# Side-chain swaps in a nanobody against a DUF3888 protein

The target was a DUF3888 domain-containing protein from Thermoactinomycetaceae: MKHKFILYILCCLMLFTTTGFSHPSQIPNQEYLHERALIGTLSPSIYNAIAGYYGSTKLFDSEKMISVEQSPAGSNIYIVKVQVTTFEGPQNPPYGIETVTLRVGFQGITVINFQHRDKA

The starting nanobody, numbered sequentially rather than by an antibody scheme, was: EVQLVESGGGLVQPGRSLTLSCAASGSIFGLNIMGWYRQAPGKQRELVAAISYGGPVYADSVKGRFTISRDNAKNSIYLQMNSLRPEDTALYYCARVRASIEKSDYWGQGTQVTVSS

Folding the sequences together gives this model.
Amino acid sequence: MKHKFILYILCCLMLFTTTGFSHPSQIPNQEYLHERALIGTLSPSIYNAIAGYYGSTKLFDSEKMISVEQSPAGSNIYIVKVQVTTFEGPQNPPYGIETVTLRVGFQGITVINFQHRDKA
Amino acid sequence: EVQLVESGGGLVQPGRSLTLSCAASGSIFGLNIMGWYRQAPGKQRELVAAISYGGPVYADSVKGRFTISRDNAKNSIYLQMNSLRPEDTALYYCARVRASIEKSDYWGQGTQVTVSS
């Protein structure tokens, strides 16, 4: 029993060390692609929310999905939070961090909250 | 690989107009922010105008004088520069606009605009 256990530990260690010679695959997973596609469909609503806050069009990038939750639980209504970085130019701070909260369902997309903070 | 080519620069007198063009060799324009930067001798490259799905934005120094436009079918953006001033003298670049200039990419070689009498 001890010899078989020691052999299994050594075998696991050898497998661990051999995987240390190669890097993980660079192929994007489906979850990432679905997230990027969802953000793409939300983009018009995000643009409108940002323009509504600033009173004019602002540039933004670095879109990040913060959360997706059902509300109510088990419904076909989703509360989605997306965070972006707003800017006026590469050499012209301040940058802003904007969190847009959207309700997504069969009747469409509605912005239900907007939070701004200055990027430190 | 995407290449951007600027054209339309030249020497003009103050108060005159120029139109700059930027054409892409590939399909980059879609949802990307495209824009014009300029760099005068001894100065840092600065954003002049950009155009997103939300519409155009301008540097304060050019508002009311410059107009950016986009033609996605031609993979092109344009900069109409009216009421040119000597301080508009610079090498003008087209690029994909990002939050920092280090992330901005697909730079062209630029087109020179010189405004002098």

Every structure and binding outcome here came from prediction, and none was measured.

1. V97Y with A99M rendered the binder far less potent, by prediction, than its parent, the starting design. Both original CDR3 residues had rested against target Phe87, and the Ala99 backbone had hydrogen-bonded to target Asp61 and Tyr95. The variant could not be placed reliably, so crowding by two larger side chains was only a plausible explanation.

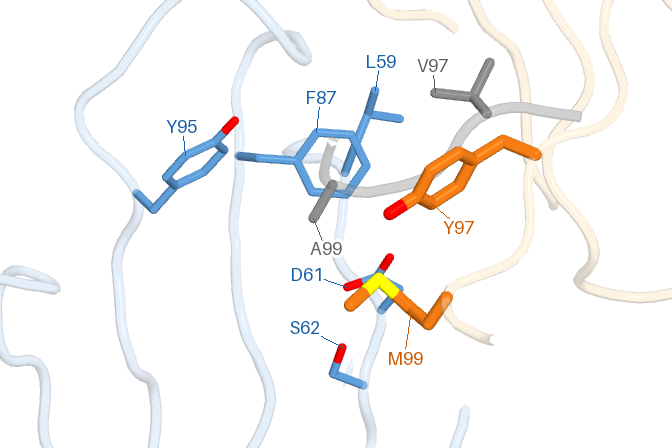
V97Y and A99M laid onto the parent's pose, with old side chains gray, new ones orange, and target residues, including Asp61, Phe87 and Tyr95, blue. Each close-up shows one of several predicted models, with close polar atoms joined by dashes; the discussion ignores those that don't recur across predictions.

2. Let's talk about V57Y with I101K, which hurt predicted binding. In CDR2, Val57 had sat against target Thr57 and Leu59, while CDR3's Ile101 only grazed target Pro90 and Gln91. No convincing complex emerged. Tyrosine may have been too large for the valine's place, though the added charge could also have mattered.

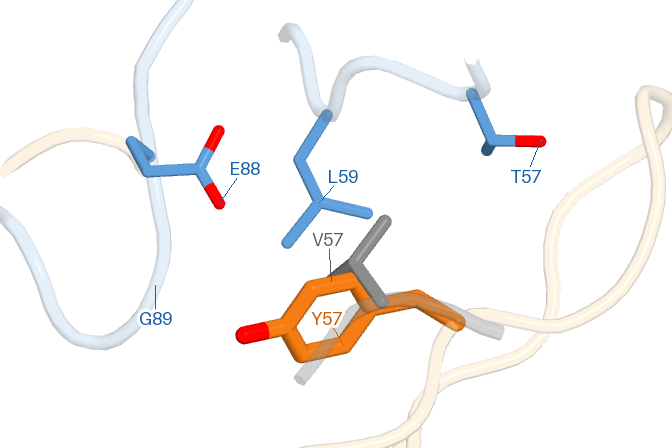
V57Y beside target Thr57, Leu59, Glu88 and Gly89.

3. In the variant carrying V97G and S100A, the modelled interaction was strongly disfavoured. Glycine removed the CDR3 side chain that had met target Phe87, whereas binder Ser100 had merely brushed target Pro90. Lost hydrophobic contact and a floppier loop seemed likely causes, but there was no dependable pose to check.

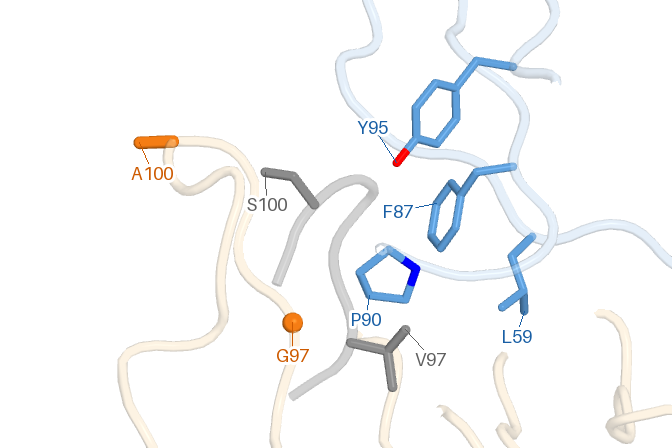
V97G and S100A laid onto the parent's pose, near target Phe87, Pro90 and Tyr95.

4. Next came G54I with R98V, and computed binding worsened sharply. The backbone of Gly54 in CDR2 had hydrogen-bonded to target Thr57, and Arg98 in CDR3 had formed a salt bridge with target Asp61. The variant's placement was uncertain, but valine cannot pair with a charge, and isoleucine may have resisted a backbone shape that glycine allowed.

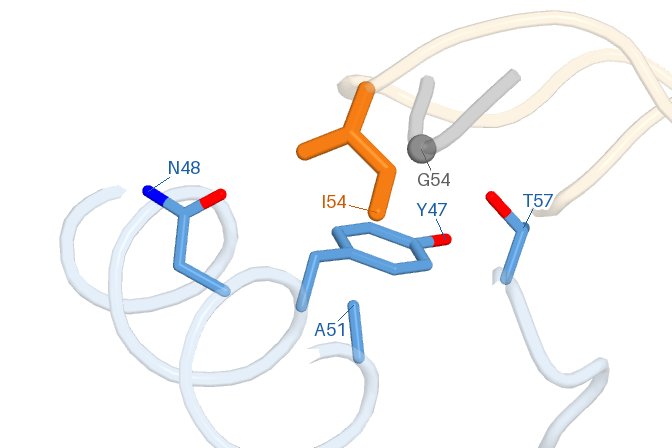
G54I near target Tyr47, Asn48, Ala51 and Thr57.

5. I33Q with P56T made the binder far more potent in the prediction, and this variant became the parent. In CDR1, Ile33 had simply leaned on target Leu59. Gln33 kept that contact and added hydrogen bonds to target Tyr47 and the backbone of target Phe60. Binder Asn32 now touched and hydrogen-bonded to the same tyrosine, and binder Ala99 settled against target Asp61. Thr56 in CDR2 only skimmed target Thr57, where proline had made no steady contact. The contacts pointed to glutamine's amide finding polar partners, although the swaps were not tested separately.

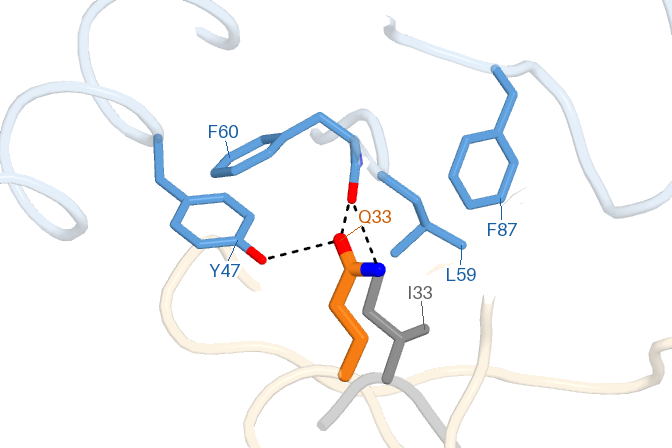
I33Q among target Tyr47, Leu59, Phe60 and Phe87.

6. Consider Q33V with G54I, which badly hurt predicted binding. Valine had no amide to maintain the hydrogen bonds from CDR1 to target Tyr47 and Phe60, and isoleucine again replaced the CDR2 glycine that bonded to target Thr57. Either could have explained why no reliable pose was found.

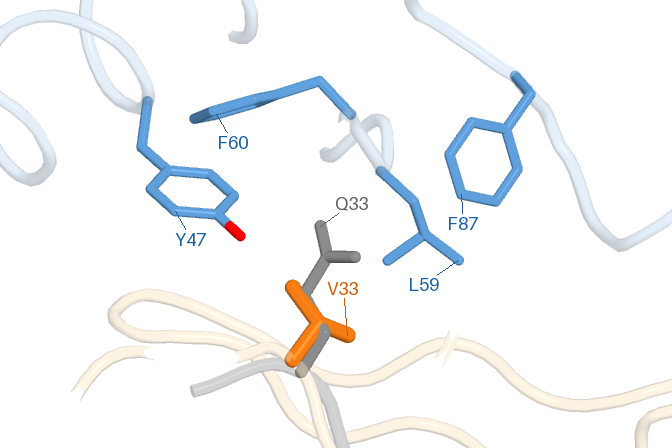
Q33V with target Tyr47, Leu59, Phe60 and Phe87.

7. With S52D and V57N, the computed interaction was heavily disfavoured. In the parent's CDR2, Ser52 lay against target Tyr47, and Val57 against target Thr57 and Leu59. The variant had no trustworthy pose. Perhaps a carboxylate and an amide cost too much to strip of water against this partly hydrophobic surface.

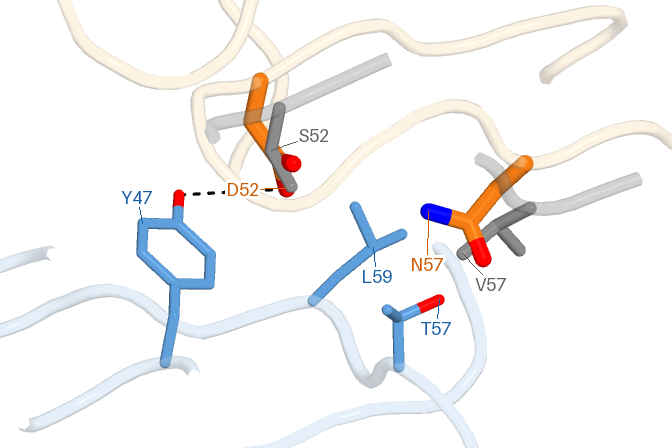
S52D and V57N beside target Tyr47, Thr57 and Leu59.

8. For Q33P with A50D, predicted binding was much worse. Gln33 in CDR1 and Ala50 in CDR2 had both contacted target Leu59. Proline gave up the glutamine's hydrogen bonds, and aspartate would have put a charge beside the leucine. Both were reasonable suspects, though the complex could not be modelled with confidence.

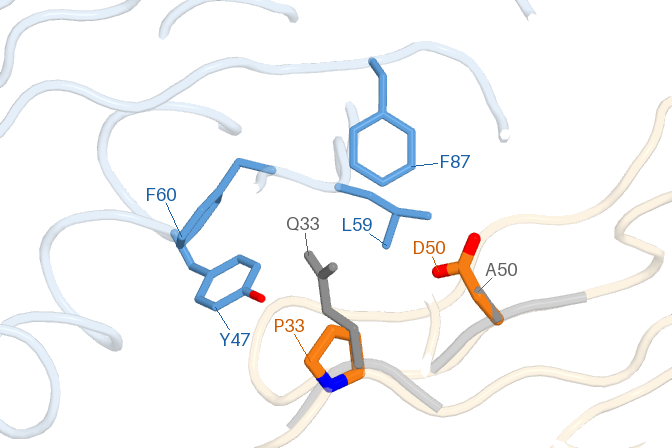
Q33P and A50D laid onto the parent's pose, near target Tyr47, Leu59 and Phe60.

9. R98V with K103T, both in CDR3, left the binder less potent as modelled. Arg98 had lain against target Asp61 and formed a salt bridge with it, whereas Val98 only grazed that residue and target Phe87. Thr103 lost the lysine's faint contacts with target Asp61 and Ser62, and binder Ala99 no longer packed against the aspartate. A looser hold on this acidic spot probably explained the decline.

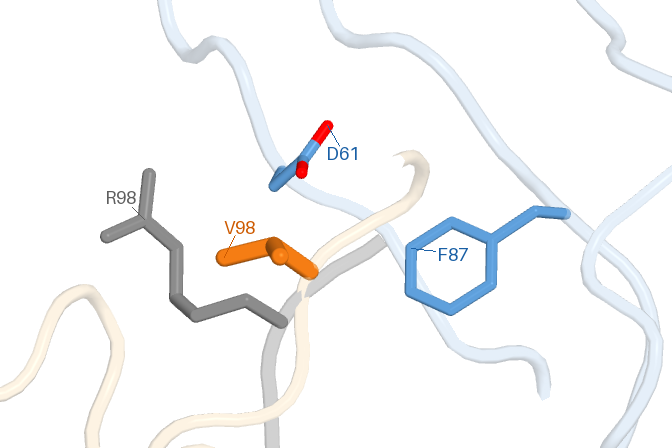
R98V next to target Asp61 and Phe87.

10. Take Y53I with A99S, which helped predicted binding and gave the new parent. In CDR2, Ile53 kept the tyrosine's contacts with target Pro44 and Tyr47 and also reached Ser43 on that helix. In CDR3, Ser99 preserved the backbone bonds to target Asp61 and Tyr95 and the contact with target Phe87, while its hydroxyl added a hydrogen bond to Asp61. Either gain, or both, apparently outweighed the packing lost between binder Asn32 and target Tyr47, and between binder Arg98 and target Asp61.

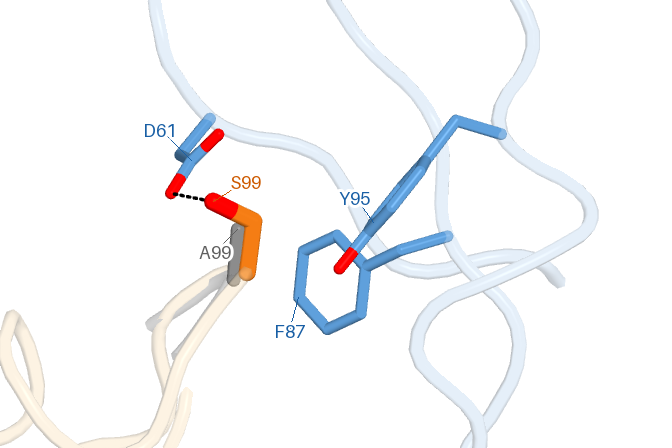
A99S among target Asp61, Phe87 and Tyr95.

11. Under the I53N and G54D swaps in CDR2, the predicted interaction was strongly disfavoured. Asn53 made no lasting contact where isoleucine had covered target Ser43, Pro44 and Tyr47. Asp54 lay against that tyrosine but lacked glycine's backbone bond to target Thr57. The polar pair seemed a poor match for the helix's proline and aromatic ring.

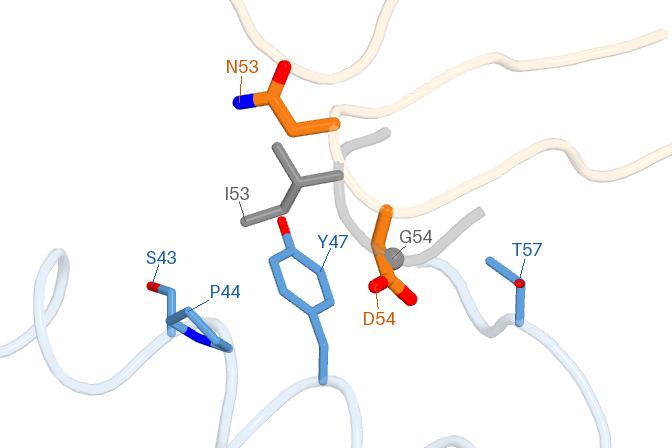
I53N and G54D near target Ser43, Pro44, Tyr47 and Thr57.

12. The swaps here were Q33I and G54A, and modelled binding worsened greatly. Back in CDR1, isoleucine still touched target Leu59, but both of glutamine's hydrogen bonds vanished, as did the one from binder Asn32 to target Tyr47. In CDR2, Ala54 traded the backbone bond to target Thr57 for contact with that tyrosine. Nonpolar contact appeared unable to replace this polar network.

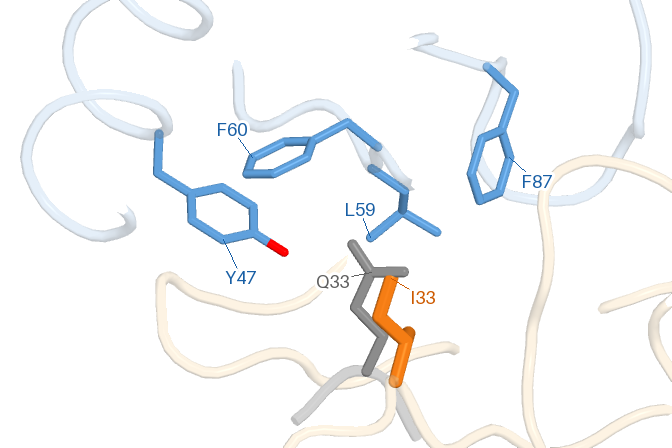
Q33I beside target Tyr47, Leu59, Phe60 and Phe87.

13. G55Q with A59V, both in CDR2, rendered the binder far less potent by computation. Gly55 had hardly reached target Thr57, whereas Gln55 lay against it and target Tyr47 and bonded to the tyrosine's backbone. Binder Gln33, Arg98 and Ser99 gained contacts too. However, Val59 lost alanine's contact with target Pro90, framework Leu47 left target Gly89, and binder Gly54 lost its bond to target Thr57. Those losses may have mattered more than all the additions.

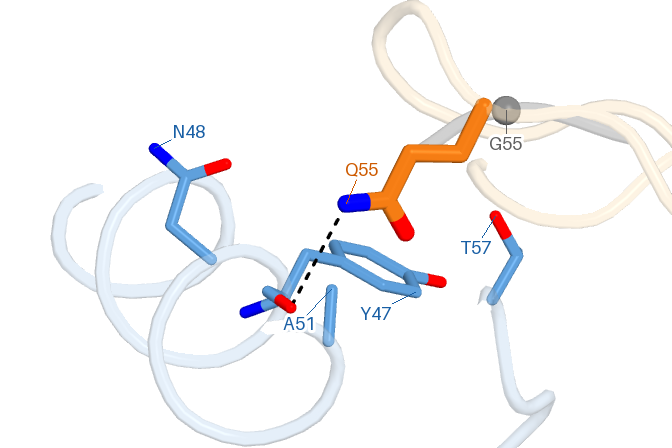
G55Q with target Tyr47, Asn48, Ala51 and Thr57.

14. Let's turn to Q33K with R98K, which severely hurt predicted binding. In CDR1, Lys33 kept the bond to the target's Phe60 backbone and gained a salt bridge with target Glu63, but gave up target Tyr47 and Leu59. CDR3 position 98 made only glancing contacts with either side chain. The new charge pair was probably a poor exchange for glutamine's fit.

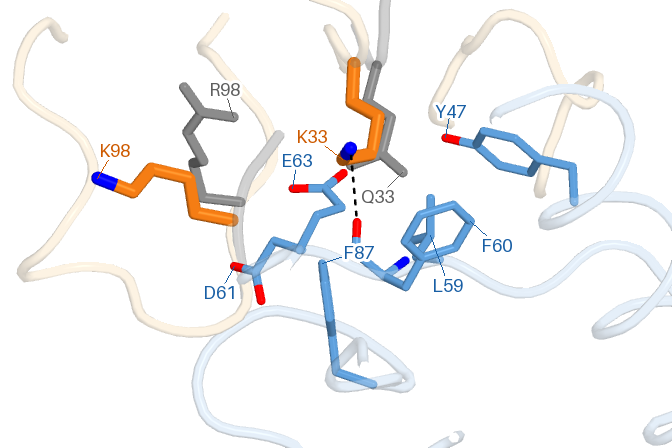
Q33K and R98K among target Tyr47, Leu59, Phe60, Asp61 and Glu63.

15. With N32D and G55N, the modelled interaction was greatly disfavoured. In CDR1, Asp32 lost asparagine's hydrogen bond to target Tyr47 and sat near target Glu63, where like charges presumably repelled. In CDR2, Asn55 turned a faint touch on target Thr57 into packing and a hydrogen bond. Meanwhile binder Leu47, Ala50 and Ile53 lost contact with target Gly89, Leu59 and Ser43, respectively.

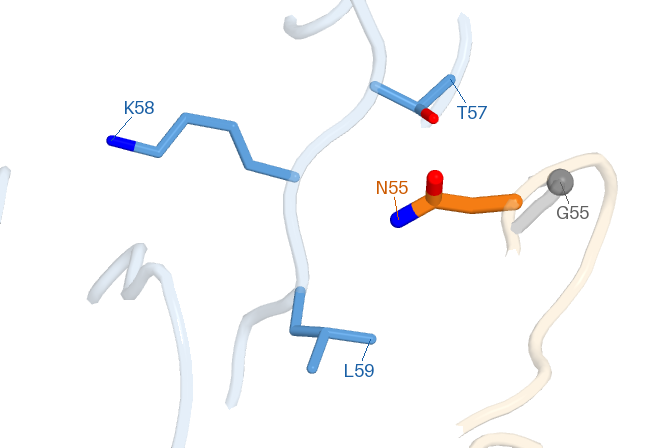
G55N beside target Thr57, Lys58 and Leu59.

16. As for I53W with K103H, computed binding fell steeply. In CDR2, Trp53 still met target Pro44 and Tyr47 but exchanged target Ser43 for Asn48. In CDR3, His103 lost the lysine's light contacts with target Asp61 and Ser62. These modest changes did not explain so large a drop.

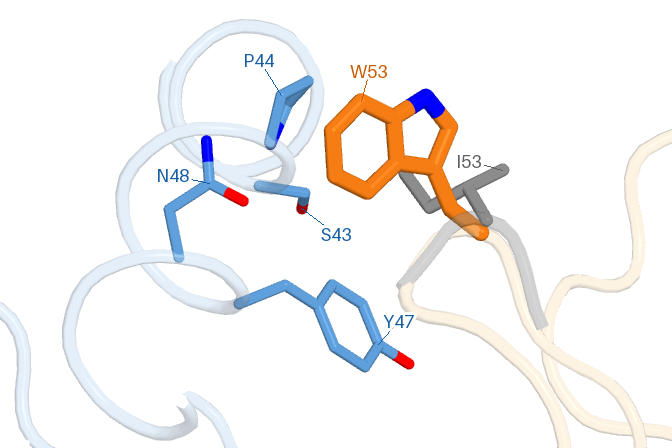
I53W against target Ser43, Pro44, Tyr47 and Asn48.

17. Q33Y with A50M was predicted to make the binder far less potent. Both positions, in CDR1 and CDR2, had contacted target Leu59, and Gln33 had also bonded to target Tyr47 and Phe60. No credible pose remained. Two bulkier residues may have overfilled the space around the leucine while sacrificing those bonds.

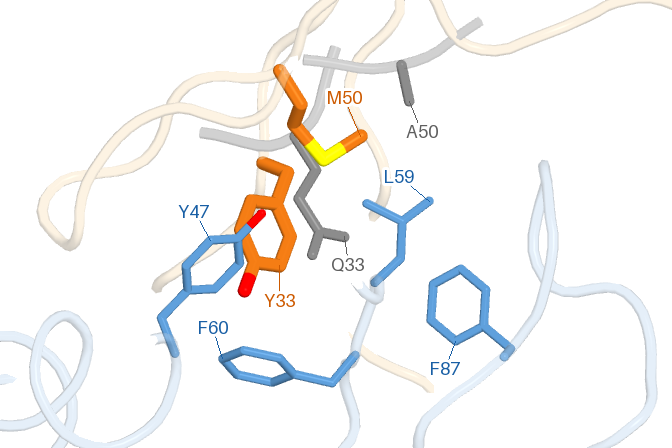
Q33Y and A50M near target Tyr47, Leu59, Phe60 and Phe87.

The best design was variant 10, which carried I33Q, Y53I, P56T and A99S. Its interface was confidently modelled, and it was predicted to bind far better than the start: EVQLVESGGGLVQPGRSLTLSCAASGSIFGLNQMGWYRQAPGKQRELVAAISIGGTVYADSVKGRFTISRDNAKNSIYLQMNSLRPEDTALYYCARVRSSIEKSDYWGQGTQVTVSS

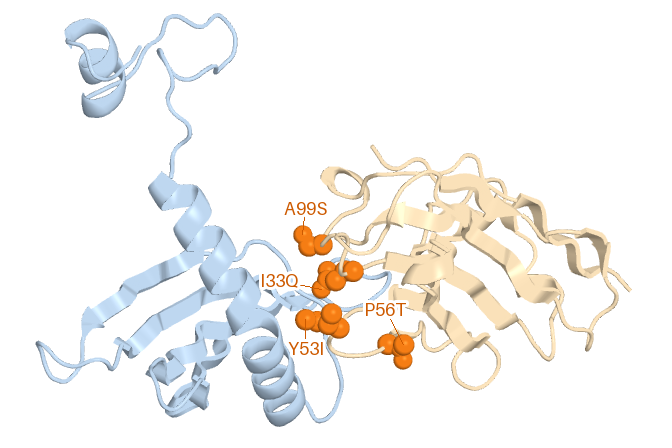
The whole final complex, with the target pale blue, the binder pale orange and the side chains that differ from the start as orange spheres.

The predictions favoured a binder that combined compact packing with well-placed, uncharged hydrogen-bonding groups. In CDR1, that meant Asn32 bonding to target Tyr47, and Gln33 linking target Tyr47, Leu59 and the Phe60 backbone. In CDR2, it meant small Ser52 and aliphatic Ile53 against the target helix, Gly54 bonding through its backbone to target Thr57, and Ala50 and Val57 against target Leu59. Binder Leu47 and Ala59 covered the target's Gly89–Pro90 loop. In CDR3, Val97 and Ser99 met target Phe87, with the serine also bonding to target Asp61 and Tyr95.

Because the swaps came in pairs, the warnings for single positions were inferences. The predictions went against replacing binder Gln33, Gly54 or Gly55, adding bulk near target Leu59 or Phe87, and putting aspartate at binder positions 32, 50, 52 or 54. They generally favoured new contacts when the existing hydrogen bonds survived alongside them.